Q: How does a small binder hold on to a mostly helical surface where leucine, valine and alanine side chains lie among serines and aspartates? It has to cover the nonpolar groups without stranding the polar ones. The target is thymidylate kinase from Actinomycetes, and the binder is a 63-residue minibinder.

Target sequence: MIVCLEGINGSGKSTIAGAITAHWTATTGGTARHVEPVQHTSFGRSVRSAIMAAGDLDVDAEALAFGSARLHAAVLLRPAAESTGELIVLERWAGALMAYGAAVGTSPVLLHTLESALVDALPIHHTFVVDVTGRTADERLLAQKNTNRFEVQGACYLEQVRQEYLRWARRHDVPVVDGGQSATRARALAEQIVEALAATAAHHHRLTQTAPNASRPGKLAT

Starting binder: MDFDDFDDYFFSKEEYKKFFGKDDPSKLALRFLLYLLKKYAKKGDKKMVKLIIKLIEELEKES

Predicted complex (target, then binder):
């Protein structure tokens, strides 16, 4: 099973992801992992390093390169998407490509095509946008002493990307959650997400028990 | 941007449907890198060509 957390750098996705993975393991006994798809593979890390080293890559070329890294990760992640016993908390998918691409002026036709390719490549059960202002995100990132080119983006740029995420969320009816909330509220949200996912897994389990020899694991387990 | 701008990338509507059809994600990833290779080779950008060739090799190792 896959849940996706979208949002700008510094929005609090890691705190919510940590709460989701911990609560899933505690309540279901299943495995849970927090995955950043570009960083998940040696290929994806090489793509990111190449873009950082180039410094002046055309924005459409950047979108295609990051799209390539995500499509490669989808091959490795797809079995977990169809499993009821494994949870992946995926950090950024199609929403990130759309939001960051729109903020830097990537071709809209290219972005919509890449979005369709990523949606087709990996089924995601739930997506949430974790939202904070660009200023709050920038302040959080500056408080971290270990930053890089993709993390040091400035409050103005982060606010532009945030607005593109909010537009994307409205178009796709994606829930927006407050990334400025306390750890207690982040935990409560994580419990609600896990409860919804556990209900989906329990429903799938009941369906597979009616035809054990004829059943393939449902789309969630393939 | 409009579809006329996209024709400069060899992606007509028909090519988009062919490229982004129900192909294997690994094949689609390689097609993106091959497009970038052709683009930067045509520009004469030797540094970027070497970089993209390295990325193609990395992708093939993990396939």
């Amino acid at each position: 099973m896959i849940v996706c957390l979208e949002g700008i750098n510094g929005s609090g996705k890691s705190t919510i992801a940590g709460a989701i993975t911990a609560h899933w393991t505690a309540t279901t006994g299943g495995t849970a992992r927090h995955v950043e798809p570009v960083q998940h593979t040696s290929f994806g890390r090489s793509v990111r390093s190449a873009i950082m080293a180039a410094g002046d890559l055309d924005v459409d070329a950047e979108a295609l390169a990051f799209g390539s890294a995500r499509l490669h990760a989808a091959v490795l992640l797809r079995p977990a998407a169809e499993s009821t016993g494994e949870l992946i908390v995926l950090e950024r998918w199609a929403g990130a490509l759309m939001a960051y691409g729109a903020a830097v002026g990537t071709s809209p036709v290219l972005l919509h095509t890449l979005e369709s390719a990523l949606v087709d490549a990996l089924p995601i059960h739930h997506t949430f946008v974790v939202d904070v202002t660009g200023r709050t995100a920038d302040e959080r990132l500056l408080a971290q002493k270990n930053t890089n080119r993709f993390e040091v983006q400035g409050a103005c740029y982060l606010e532009q990307v945030r607005q593109e995420y909010l537009r994307w969320a409205r178009r796709h009816d994606v829930p927006v959650v407050d990334g400025g909330q306390s750890a207690t509220r982040a935990r409560a949200l994580a419990e609600q997400i896990v409860e919804a996912l556990a209900a989906t897994a329990a429903h799938h389990h009941r369906l597979t028990q009616t035809a054990p020899n004829a059943s393939r694991p449902g789309k969630l387990a393939t | 941007m409009d579809f006329d701008d996209f024709d400069d990338y060899f992606f007509s509507k028909e090519e988009y449907k062919k490229f982004f059809g129900k192909d294997d994600p690994s094949k689609l990833a390689l097609r993106f890198l091959l497009y970038l290779l052709k683009k930067y080779a045509k520009k004469g950008d030797k540094k970027m060509v070497k970089l993209i060739i390295k990325l193609i090799e990395e992708l093939e190792k993990e396939s």

A: Each variant is compared with the reference, meaning the best design so far. The structures are computed, so every effect on binding is a prediction rather than a measurement.

Q: What does Leu36Arg/Glu62Ser do to the starting binder?

A: Predicted binding is far weaker, and the variant has no reliable placement. In the reference, Leu36 on binder helix 2 rests against target Ala61, Leu64 and Ala65, while Glu62 on helix 3 hydrogen-bonds to target Ser42, His72 and the backbone of Ser42 and Phe43. Putting a charge on a nonpolar patch and shortening a hydrogen-bonding side chain could both be costly.

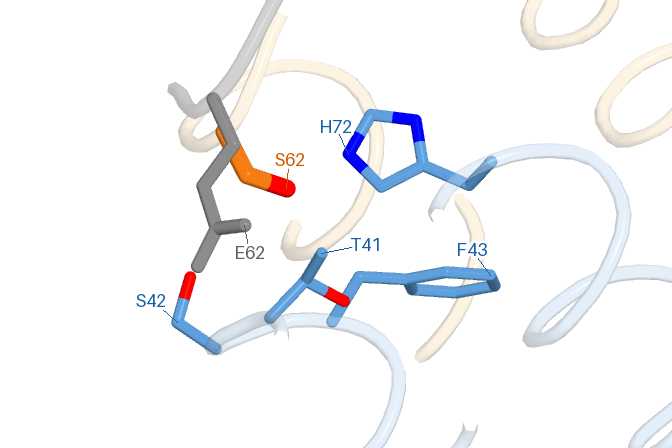
Glu62Ser beside target Ser42, Phe43 and His72, with the old side chain gray, the new one orange and target residues blue. In every panel, a dashed line is a polar contact in that particular model; the text goes by what most predictions agree on, which may be fewer bonds.

Q: What about Leu55Ile/Leu59Phe, both on helix 3?

A: This pair is predicted to impair binding severely. Leu55 normally covers target Ser46, Val47 and Ala50, and Leu59 meets target Phe43 and His72. The replacements are still hydrophobic, which suggests that shape matters here, but their contacts are too uncertain to describe.

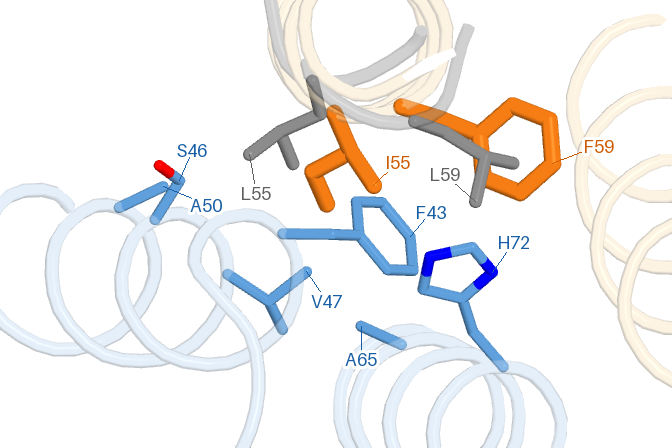
Leu55Ile/Leu59Phe with target Phe43, Ser46, Val47, Ala50 and His72.

Q: How does Ser26Thr/Leu28Phe on helix 2 fare?

A: It is predicted to bind much worse, with no dependable bound arrangement. In the reference, Ser26 only grazes target Val75, and Leu28 lies against target Leu71. A rigid phenyl ring may not fit where leucine does, though this variant cannot separate the two changes.

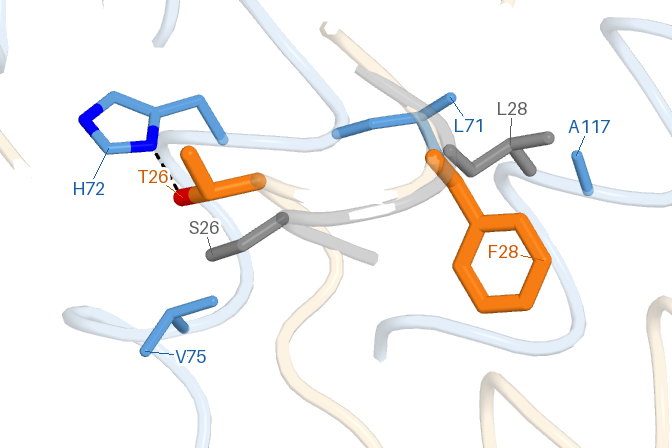
Ser26Thr/Leu28Phe near target Leu71, His72, Val75 and Ala117.

Q: And Glu58Leu/Leu59Ile on helix 3?

A: The modelled interface deteriorates sharply, leaving the binder's position unresolved. Glu58 originally skims target Ser42, Phe43 and Ser46, and leucine offers those serines no polar partner. Isoleucine at 59 branches closer to the backbone, which might spoil the fit against target Phe43 and His72.

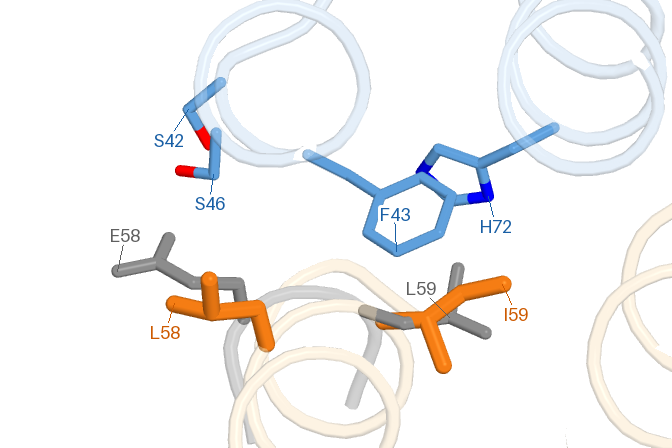
Glu58Leu/Leu59Ile with target Ser42, Phe43, Ser46 and His72.

Q: What happens with Phe6Met/Leu51Phe?

A: Predicted binding is much weaker. Phe6, in the binder's opening loop, sits on target Val109 and Leu110, whereas methionine only brushes Val109. On helix 3, Leu51 touches target Ala50, but phenylalanine finds no lasting contact. Either loss of nonpolar packing could contribute.

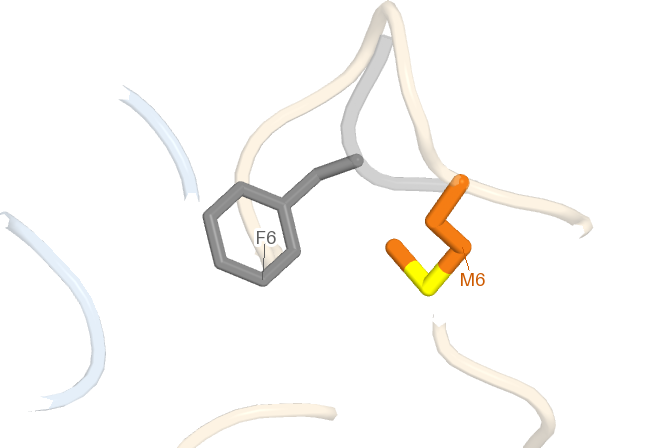
Phe6Met, with the old binder laid onto the new pose and no target residue near enough to draw.

Q: What does Ala29Ile/Glu58Gln give?

A: It is predicted to impair binding greatly, and no trustworthy complex emerges. Ala29 on helix 2 fits against target Ser68, where there may be little room beyond a methyl group. Glutamine removes the charge at position 58, on the fringe of target Ser42 and Phe43, and its share is unknown.

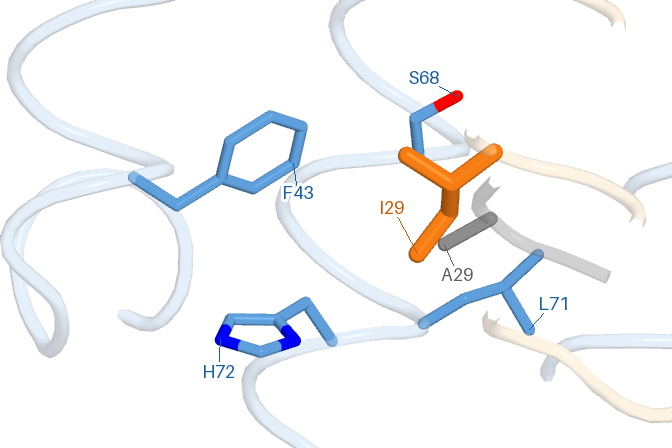
Ala29Ile among target Phe43, Ser68, Leu71 and His72.

Q: How about Phe6Tyr/Phe20Met?

A: Predicted binding is about the same, so the reference stays. Tyrosine gives up the packing of Phe6 on target Val109 and Leu110. Position 20, on helix 1, trades target Ala117 for Asp120, and binder Glu58 settles against target Phe43. The loop contact therefore seems dispensable, unless the other shifts compensate for it.

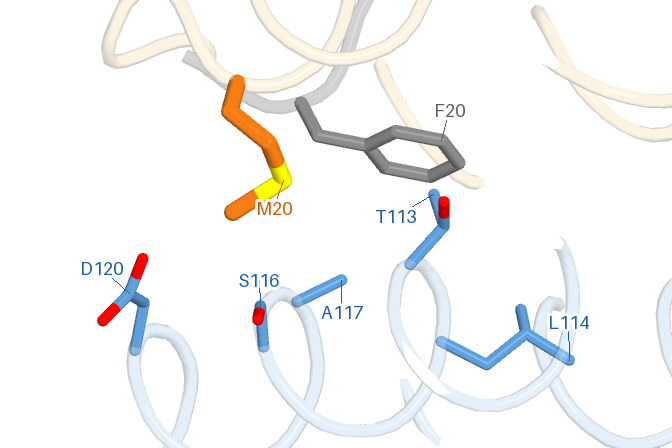
Phe20Met with target Thr113, Leu114, Ala117 and Asp120.

Q: What comes of Glu58Ser/Glu62Asn?

A: The modelled interface deteriorates greatly. Ser58 remains marginal, just reaching target Phe43 and Ser46. Asn62 hydrogen-bonds to target Ser42 and has a backbone hydrogen bond with His72, but lacks the glutamate's packing on Ser42 and Phe43 and its bonds to their backbone. The shorter, neutral side chains may reach this patch less well.

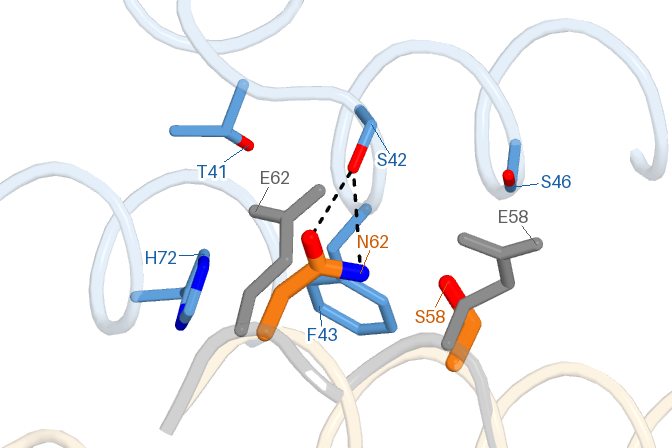
Glu58Ser/Glu62Asn beside target Ser42, Phe43, Ser46 and His72.

Q: And Tyr16Trp/Met48Ile?

A: Predicted binding is stronger, and this variant becomes the reference. Trp16 on helix 1 keeps tyrosine's contact with target Thr113. Ile48 on helix 3 retains methionine's contact with target Leu57 and adds Ala54. Elsewhere, binder Pro25 reaches target Arg78 and binder Tyr40 hydrogen-bonds to the backbone of target Asp58, although binder Asp45 approaches the like charge of target Asp56. Fuller packing plausibly outweighs that repulsion, but neither change can take the credit alone.

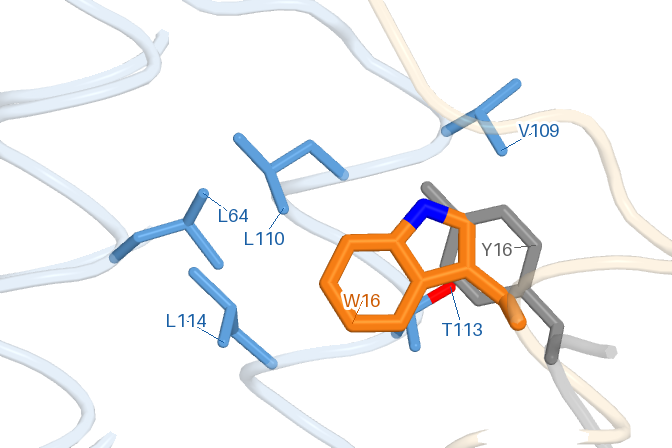
Tyr16Trp with target Leu64, Val109, Leu110, Thr113 and Leu114.

Q: With those changes carried forward, what does Lys39Arg/Leu55Tyr do?

A: The variant is predicted to bind far worse and cannot be placed with confidence. Lys39 on helix 2 forms a salt bridge with target Asp58, which arginine could in principle preserve. Leu55 nestles among target Phe43, Ser46, Val47 and Ala50 in this reference, so crowding by tyrosine seems the likelier problem.

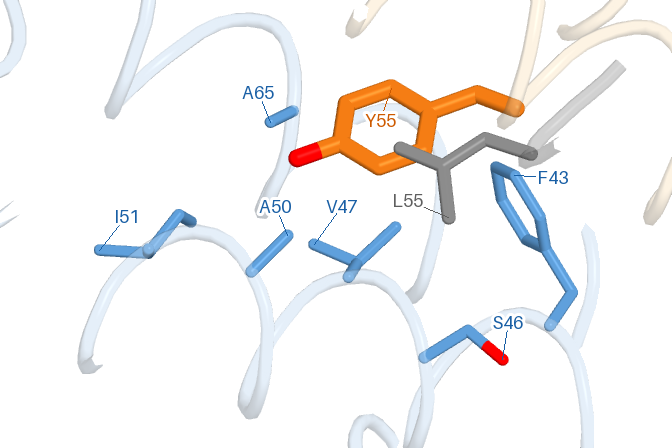
Leu55Tyr among target Phe43, Ser46, Val47 and Ala50.

Q: How does Leu36Phe/Leu55Arg compare?

A: Predicted binding is far weaker, with no clear docking position. Both leucines cover largely nonpolar surface, around target Leu64 and Val47 respectively. Phenylalanine may be too bulky for the former patch, and arginine would bring a charge that is expensive to bury in the latter.

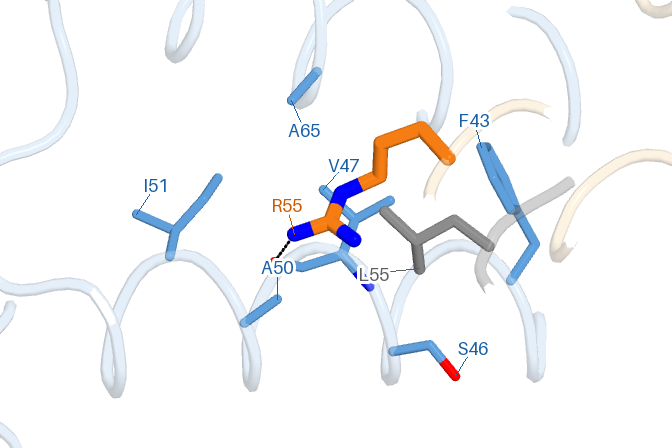
Leu55Arg facing target Phe43, Ser46, Val47 and Ala50.

Q: What about Ser26Thr/Glu58Asp?

A: Predicted binding is essentially unchanged, and the reference is kept. Thr26 lightly touches target His72 as well as Val75. Glu58 in this reference hydrogen-bonds to target Ser42 and leans on Phe43, while the shorter aspartate bonds to Ser46 instead. Binder Leu51 gains contact with target Ala50, and binder Pro25 loses target Arg78. Threonine's acceptance here hints that Leu28Phe was the trouble in its earlier pairing.

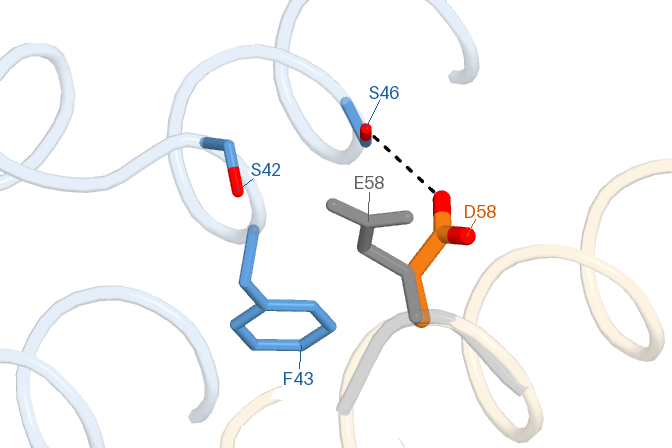
Glu58Asp beside target Ser42, Phe43 and Ser46.

Q: What is the result of Glu58Lys/Leu59Tyr?

A: The modelled interface deteriorates severely, and the new contacts cannot be trusted. Lysine reverses the charge of a side chain that hydrogen-bonds to target Ser42. Tyrosine puts a large ring where Leu59 meets target Phe43 and His72, possibly more than that space can hold.

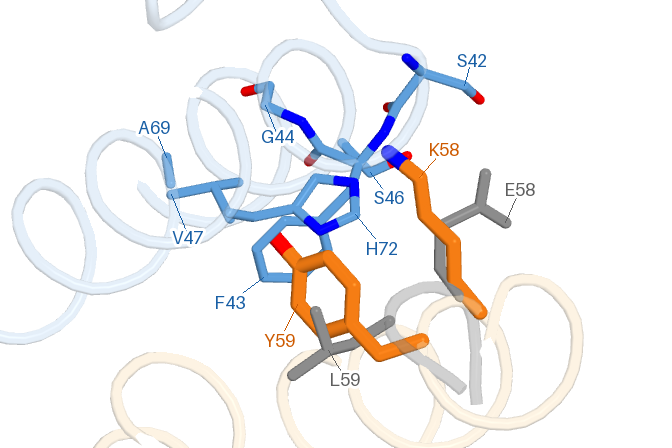
Glu58Lys/Leu59Tyr laid onto the earlier design's pose, near target Ser42, Phe43, Ser46 and His72.

Q: And Ala29Thr/Leu55Glu?

A: Together they are predicted to impair binding heavily, leaving no settled pose. Threonine adds a branch where Ala29 meets target Ser68. Glutamate would have to shed water to take leucine's place against target Phe43, Val47 and Ala50, a plausible penalty with no positive partner among them.

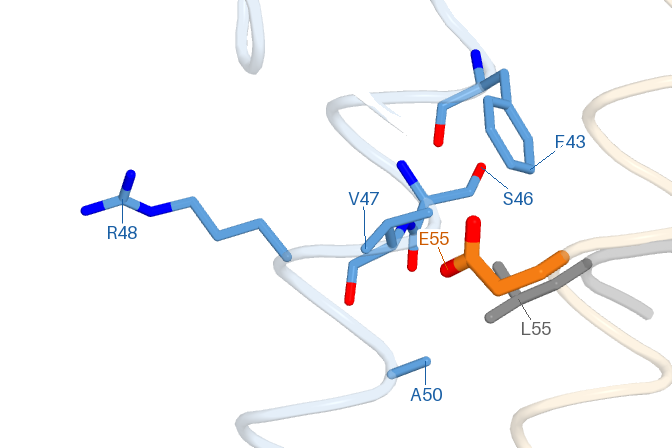
Leu55Glu laid onto the earlier design's pose, with target Phe43, Ser46, Val47 and Ala50.

Q: How does Phe20Leu/Ala29Gln turn out?

A: It is predicted to bind much worse, and its placement is uncertain. Leucine offers less surface than the Phe20 ring that lies on target Ala117. Glutamine, like isoleucine and threonine before it, enlarges position 29 opposite target Ser68. Crowding would fit all three results, though each involves a second change.

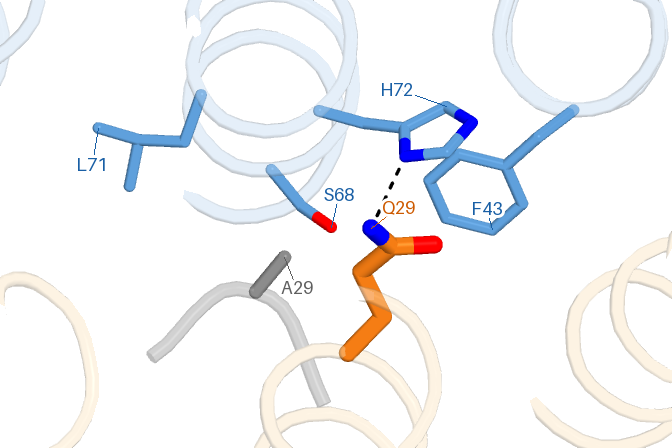
Ala29Gln among target Phe43, Ser68, Leu71 and His72.

Q: What does Leu33Asn/Leu55Ile do?

A: Predicted binding is again far weaker, without a convincing bound structure. Leu33 on helix 2 contacts target Phe43 and Ser68, and a polar amide is probably a poor partner for that aromatic ring. Isoleucine also reshapes the side chain facing target Val47 and Ala50, but its own effect is not isolated.

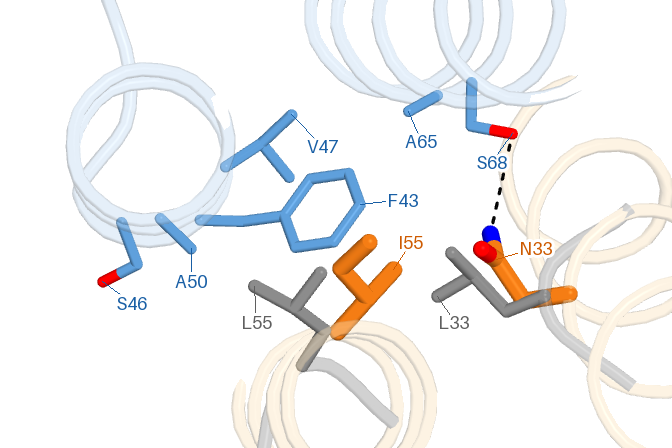
Leu33Asn/Leu55Ile with target Phe43, Val47, Ala50 and Ser68.

Q: What happens with Lys13Glu/Phe32Ile?

A: The modelled interface improves greatly, making this the new reference. On helix 1, Lys13 has no persistent target contact, whereas Glu13 lies against target Val109. On helix 2, Ile32 keeps the contacts of Phe32 with target Leu64 and Ser68 but gives up Leu71 and Leu114. Meanwhile binder Trp16 gains target Val109, and binder Phe20 gains target Leu110 and Leu114.

There are losses too: binder Leu33 leaves target Ser68, and binder Glu62 no longer hydrogen-bonds to target Ser42 or the Phe43 backbone. A smaller residue at 32 may let the helix 1 aromatics settle closer, but the charge reversal at 13 could also matter.

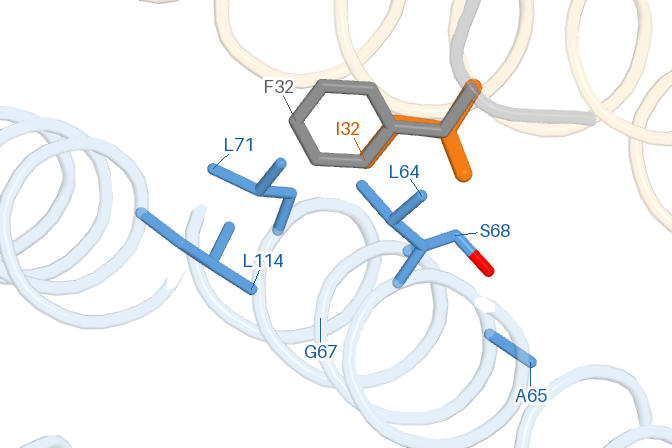
Phe32Ile with target Leu64, Ser68, Leu71 and Leu114.

Q: Which design is best overall?

A: The one carrying Lys13Glu/Tyr16Trp/Phe32Ile/Met48Ile. It is predicted to bind far better than the starting binder, and its interface is modelled with confidence.

Its sequence: MDFDDFDDYFFSEEEWKKFFGKDDPSKLALRILLYLLKKYAKKGDKKIVKLIIKLIEELEKES

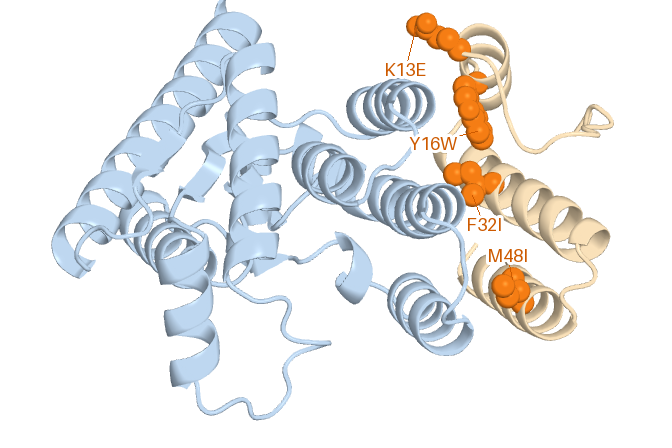
The whole final complex, with the target pale blue, the binder pale orange and side chains that differ from the start as orange spheres.

Q: So what does this target want from a binder?

A: The predictions favor a broad, closely fitted nonpolar face. Binder aromatics Trp16 and Phe20 cover target Leu64 and the stretch from Val109 to Ala117. On helix 2, a small Ala29 faces target Ser68, while aliphatic Leu28, Ile32, Leu33 and Leu36 cover the surface around target Leu71, Leu64 and Phe43. On helix 3, Ile48 meets target Ala54 and Leu57, Leu55 meets Val47 and Ala50, and Leu59 meets Phe43 and His72.

Polar groups line the edges. Binder Lys39 and Lys43 form salt bridges with target Asp58, and binder Tyr40 hydrogen-bonds to it. Binder Glu58 and Glu62 lie by target Ser42 and Phe43, with aspartate apparently acceptable at binder position 58.

The predictions argue against enlarging binder position 29, putting charged or polar groups at 33, 36 or 55, swapping the interface leucines for rings or isoleucine, and shortening both of those glutamates to neutral residues. Because every change comes paired with another, each preference at a single position remains an inference.